Q: What does the starting design look like, and how does it sit on its target, shikimate kinase from Alphaproteobacteria?

The target is: MIEIIERTPVRPARTLLLIGPGGAGKSMLGVQLAPLLGRALIDLDHEFLGRIGDISTFIRDAGYASYKTRNAQLAGEIICEITTPAVLVASSGFMTPDNPPLALEANRALLASTYSICLLPTRSLETSASIIVERQLTRPFSSGRFREDARIRARYPVYAKLGDAIIFSTAPAIEIAKAVARFLHGRI

The binder is: SEEEELEEMVDEFVDLFKNGEATLKDQFDFVDFLMDETDDEELAKKIITILANRLEEYMKEKQ

Here is the predicted structure of the unmutated complex.
Amino acid sequence: MIEIIERTPVRPARTLLLIGPGGAGKSMLGVQLAPLLGRALIDLDHEFLGRIGDISTFIRDAGYASYKTRNAQLAGEIICEITTPAVLVASSGFMTPDNPPLALEANRALLASTYSICLLPTRSLETSASIIVERQLTRPFSSGRFREDARIRARYPVYAKLGDAIIFSTAPAIEIAKAVARFLHGRI
Amino acid sequence: SEEEELEEMVDEFVDLFKNGEATLKDQFDFVDFLMDETDDEELAKKIITILANRLEEYMKEKQ
Repeated sequence: MIEIIERTPVRPARTLLLIGPGGAGKSMLGVQLAPLLGRALIDLDHEFLGRIGDISTFIRDAGYASYKTRNAQLAGEIICEITTPAVLVASSGFMTPDNPPLALEANRALLASTYSICLLPTRSLETSASIIVERQLTRPFSSGRFREDARIRARYPVYAKLGDAIIFSTAPAIEIAKAVARFLHGRI
Repeated sequence: SEEEELEEMVDEFVDLFKNGEATLKDQFDFVDFLMDETDDEELAKKIITILANRLEEYMKEKQ
């Protein structure tokens, strides 16, 4: 099932911003959606590496709060540089409460200047946490069920309140992308 | 201890990265996970420093 809730009327937007917690599938959605819309795909994590450098080295040298602030600034720089329609995939920690105040302020401005689409598995925190934990445990590195469960339970409520539109689905990314393209057709 | 657990996780991740079994997105996910797991700023700094130093050394050796 694919459920799309329009919280803000769809409008022409140079940038569609994809948001959601880690394990919700926003990166794969971006990969599938951008070509269907004839838009460029921009992944903020890849842009950070290409323009600024390795995340581990950056945090070692400048600190985690500095990374969050610089990442938010990078997103704003990209939005100002875009000359063609794009899909921008946000970082998984985009609006989490542990962001420094300047980063949160910049990321709120990013939400206001884009049409944001949030992706979550289901309307239920309990069901969504179970799904995301199982997805995260399939990654190559060990993270532990208890730790992953705690992470998503903290982040899900934050993301559930975000997005000009919100998508609830566990369907394959291509099917979600097709549904989103139909939802946006003629209005972006 | 929490420190020992985190250091073991770093060791495992570095091995996966060296073996080509972890991607850039996996690194971002792992860093995000590590920074979430610790409220202790000094521990977080120590762990990220270990990770960064080992990955940087590996990347220089590949050149």

A: All structures and outcomes here are computed by a structural model, so they are plausible but unmeasured. This 63-residue minibinder uses three helices. The first covers target Pro140 and Phe141. The second sets hydrophobic side chains against target Ile55 and acidic ones against target Arg139, Arg151 and Arg155. The third lies along target Ser56, Ile59 and Arg60.

Q: What does the binder replacement p.Asp36Glu do?

A: Computed binding goes up. In helix 2, the aspartate forms salt bridges with target Arg151 and Arg155. Glutamate keeps them and hydrogen-bonds to target Tyr64, although it remains near the like-charged target Asp98. Its extra reach probably helps, even as binder Asp32 loses its bridge to target Arg151. This mutant becomes the parent sequence.

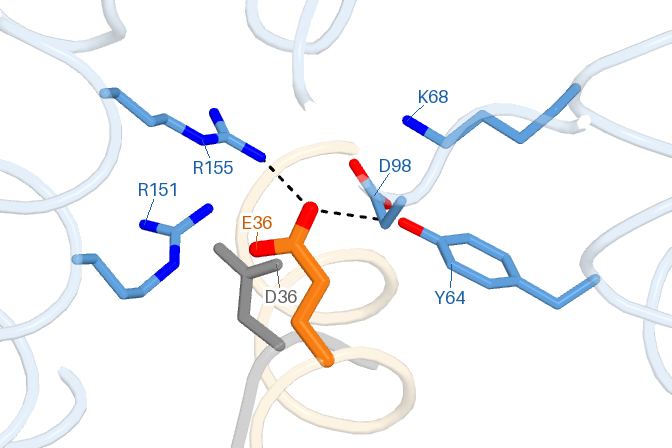
Binder p.Asp36Glu, with the old side chain gray, the new one orange, and target Tyr64, Asp98, Arg151 and Arg155 blue. In every panel, a dashed line is a polar contact in that particular model; the text counts only contacts that most of the models share.

Q: How about p.Asp32Glu with p.Lys45His?

A: The pair raises computed binding. In helix 2, position 32 trades a hydrogen bond to target Tyr64 for salt bridges with target Arg151 and Arg155. In helix 3, Lys45 has no steady contact, and histidine only grazes target Arg60. Better charge pairing is the likelier cause, though neither replacement is tested alone. Both join the parent sequence.

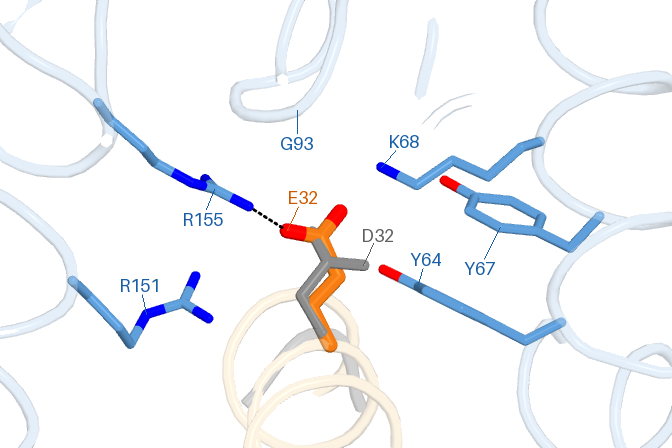
Binder p.Asp32Glu beside target Tyr64, Arg151 and Arg155.

Q: What happens with p.Ile48Gln and p.Ala52Leu?

A: Computed binding goes down sharply, so the parent sequence stays. In helix 3, Ile48 rests against target Ser56 and Ile59, whereas glutamine shifts to target Arg60. Leucine at 52 touches target Ser56 and Arg60, as alanine does. Farther away, binder Leu24 loses target His46 and Leu49. Lost hydrophobic packing or added bulk may unseat the binder, but the two cannot be separated.

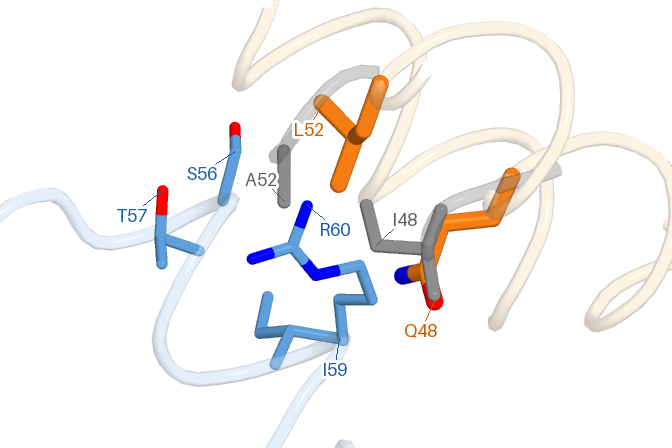
Binder p.Ile48Gln and p.Ala52Leu near target Ser56, Ile59 and Arg60.

Q: And p.Leu24Ile?

A: Computed binding holds level. Either isomer lies against target His46 and Leu49 from helix 2, suggesting that this patch accepts both shapes. The parent sequence keeps leucine.

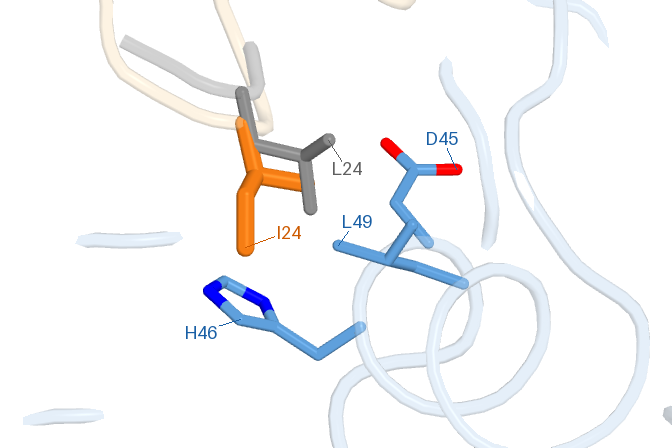
Binder p.Leu24Ile with target Asp45, His46 and Leu49.

Q: What comes of p.Met9Leu?

A: There is little change in computed binding, and methionine stays. From helix 1 it reaches target Phe141 and Ser143, while leucine only brushes that phenylalanine. The fuller contact appears dispensable.

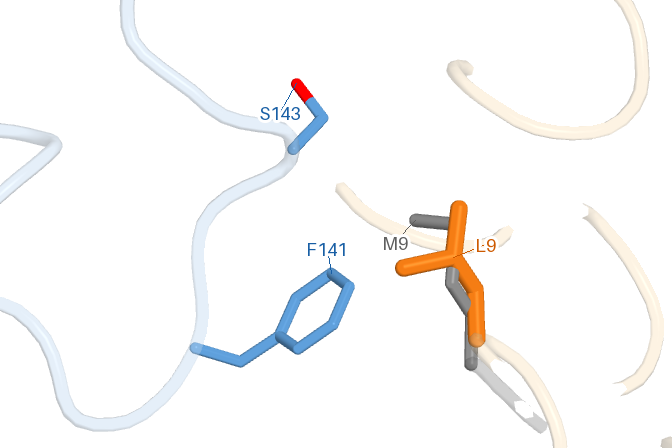
Binder p.Met9Leu near target Phe141 and Ser143.

Q: What if p.Met9Leu comes with p.Phe33Met?

A: Computed binding is again about the same. Binder Leu9 now meets target Phe141, Ser143 and Arg147. In helix 2, Met33 preserves the ring's contacts with target Ser143 and Arg147 and adds Arg151, so a flexible hydrophobic chain seems an adequate substitute here. Neither replacement is kept.

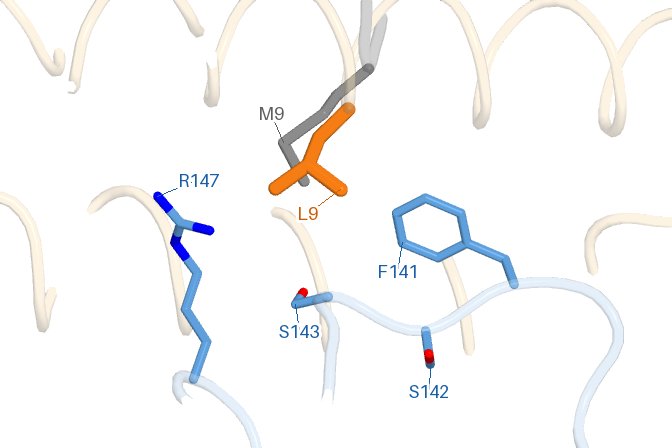
Binder p.Met9Leu with target Phe141, Ser143 and Arg147.

Q: How do p.Ile48Val and p.Leu55Ala fare together?

A: They bring computed binding down and are dropped. Both shrink helix 3 side chains. Valine still touches target Ser56 and Ile59, while alanine gives up leucine's faint contact with that serine. Binder Gln27 loses its hydrogen bond to target Ser56, but that also happens harmlessly with p.Leu24Ile. Reduced hydrophobic bulk at either position may be responsible.

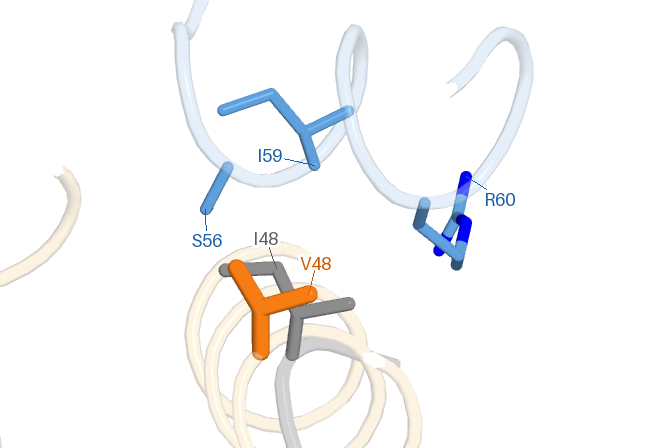
Binder p.Ile48Val beside target Ser56, Ile59 and Arg60.

Q: What is the effect of p.Phe28Ile?

A: Computed binding hardly moves. The helix 2 ring spans target Asp45, Phe48, Ile55 and Tyr67, and isoleucine retains only Asp45 and Ile55 of these. New hydrogen bonds, from binder Thr23 to target Arg139 and binder Asp29 to target Gln136, may compensate. Phenylalanine remains in the parent sequence.

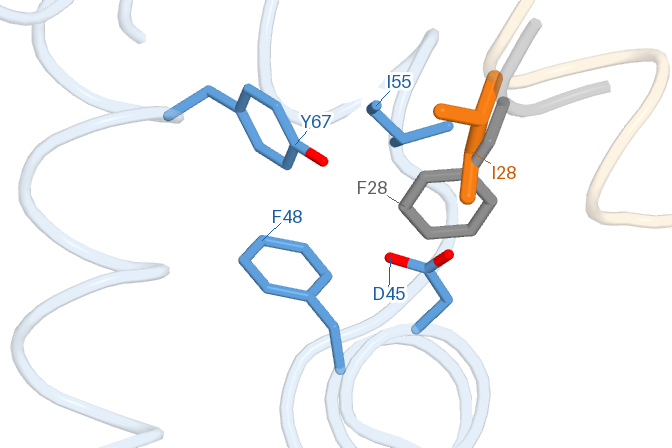
Binder p.Phe28Ile among target Asp45, Phe48, Ile55 and Tyr67.

Q: And p.Phe28Asn at the same position?

A: This also leaves computed binding about level, and is not adopted. Of the ring's partners, the small polar asparagine keeps just target Ile55, while binder Asp29 again bonds to target Gln136. Despite its broad contacts, the ring seems replaceable.

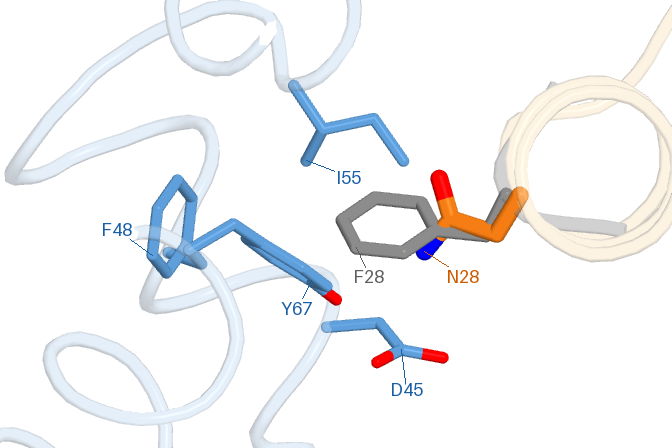
Binder p.Phe28Asn among target Asp45, Phe48, Ile55 and Tyr67.

Q: What about p.Asp39Ser?

A: Computed binding is essentially unchanged. Neither side chain at this loop position makes lasting contact with the target, which probably explains the result. Aspartate stays.

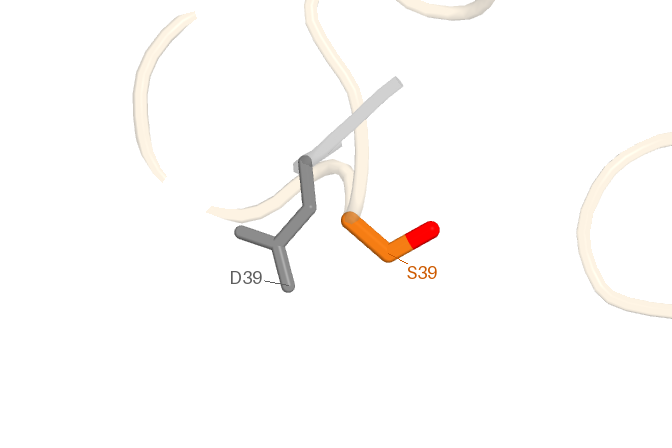
Binder p.Asp39Ser, with no target residue close enough to draw.

Q: How does p.Lys25His turn out?

A: The mutant roughly matches the parent sequence in computed binding. The helix 2 lysine hydrogen-bonds to target Ser27 and forms salt bridges with target Asp43 and Asp45. Histidine hydrogen-bonds to the same residues and leans on target His46, so these contacts can apparently stand in for charge pairing. Lysine is retained.

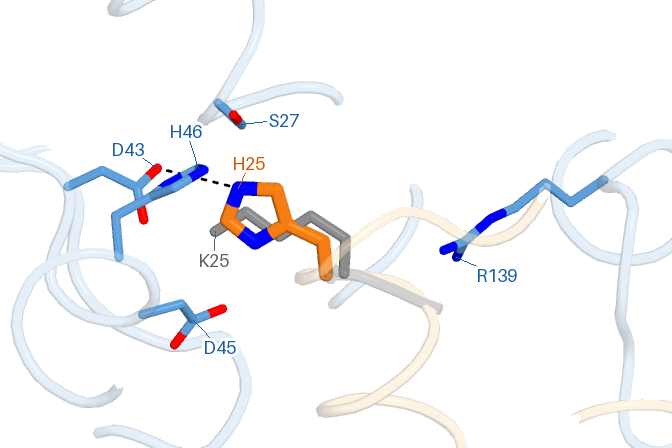
Binder p.Lys25His near target Ser27, Asp43, Asp45 and His46.

Q: What follows from p.Phe30Tyr plus p.Glu36Asp?

A: Computed binding goes down, and neither helix 2 replacement is kept. Tyrosine meets target Phe141 just as phenylalanine does. Aspartate holds on to target Tyr64 and Arg155 but lacks the bridge that glutamate now makes to target Lys68. A cost from shortening this acid fits the earlier gain from lengthening it, though the tyrosine may contribute.

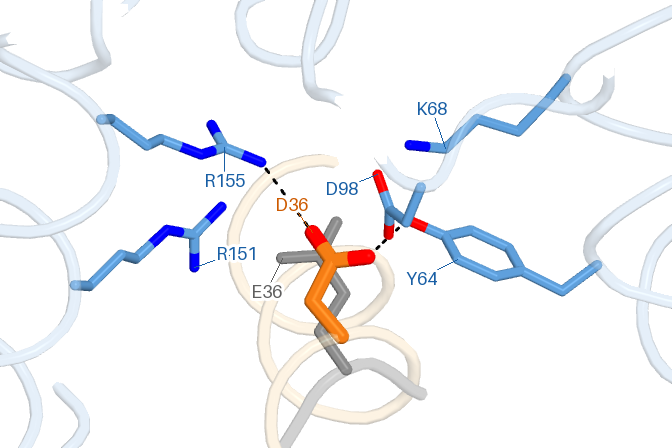
Binder p.Glu36Asp beside target Tyr64, Lys68, Asp98 and Arg155.

Q: And p.Phe28Asn combined with p.Phe33Glu?

A: Computed binding falls steeply, leaving the parent sequence in place. Binder Asn28 exchanges the ring's packing for a hydrogen bond to target Asp45. Position 33 leaves target Ser143 and Arg147, touches target Arg151, and puts a negative charge near target Glu148. Since p.Phe28Asn alone is tolerated, repulsion and lost packing at 33 are the likely causes, perhaps worsened by removing both rings.

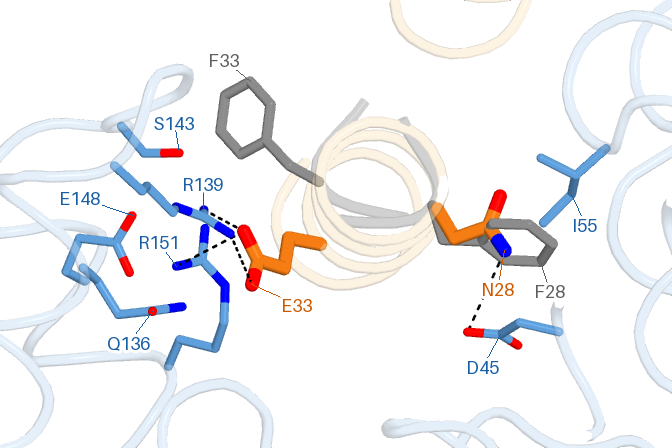
Binder p.Phe28Asn and p.Phe33Glu with target Asp45, Ile55, Ser143, Glu148 and Arg151.

Q: What does p.Asp26Glu change?

A: Computed binding stays much the same, and aspartate remains. In helix 2, its salt bridge with target Arg139 becomes a simple packing contact. Binder Glu37 gains a bridge to target Arg147, while binder Glu36 loses its bridge to target Lys68, so these shifts may offset one another.

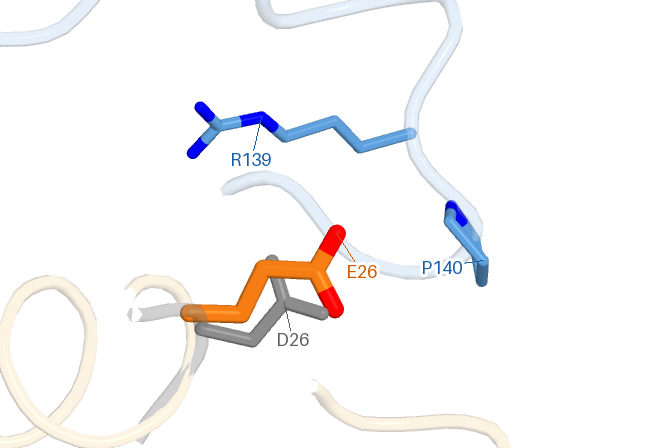
Binder p.Asp26Glu near target Arg139 and Pro140.

Q: How about p.Leu55Ile?

A: No clear shift in computed binding results. The helix 3 leucine skims target Ser56, and isoleucine skims target Asp54 as well. Such light contact probably makes the branching unimportant, and leucine stays.

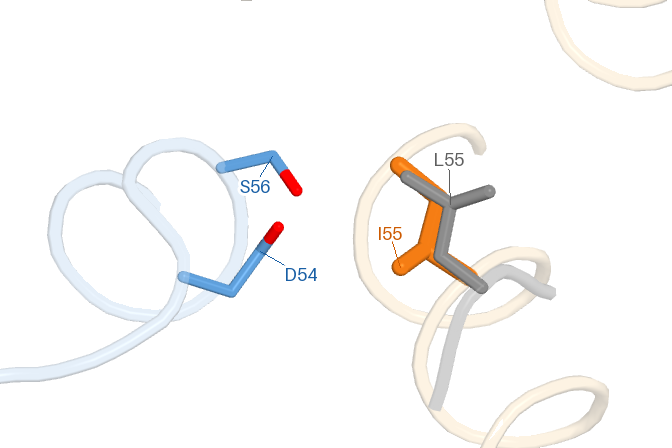
Binder p.Leu55Ile beside target Asp54 and Ser56.

Q: Which design comes out best overall?

A: It is the mutant carrying p.Asp32Glu, p.Glu36 from the replacement p.Asp36Glu, and p.Lys45His. Its computed binding is up from the start, and its interface is confidently predicted.

Its sequence is: SEEEELEEMVDEFVDLFKNGEATLKDQFDFVEFLMEETDDEELAHKIITILANRLEEYMKEKQ

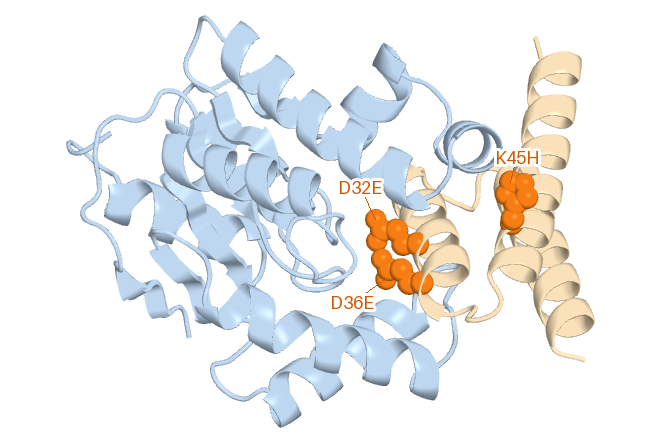
The whole final complex, with the target pale blue, the binder pale orange, and side chains that differ from the start as orange spheres.

Q: What does this target want from a binder?

A: The predictions favor long acidic side chains on helix 2: glutamate at 36, reaching target Tyr64, Lys68 and Arg155, and probably at 32, facing target Arg151 and Arg155. They also favor a hydrophobic residue at 33 and keeping binder Ile48, Ala52 and Leu55 near target Ser56, though that evidence comes from paired replacements.

Binder Phe13, Leu16 and Phe30 cover target Phe141, and binder Asn53 and Glu56 engage target Arg60, but their individual worth is untested. Binder positions 9, 24, 25, 26, 28 and 39 tolerate the single replacements tried, without predicted gain. The predictions argue against an acid at 33, a shorter acid at 36, and helix 3 changes that shrink its hydrophobic side chains or combine polarity at 48 with bulk at 52.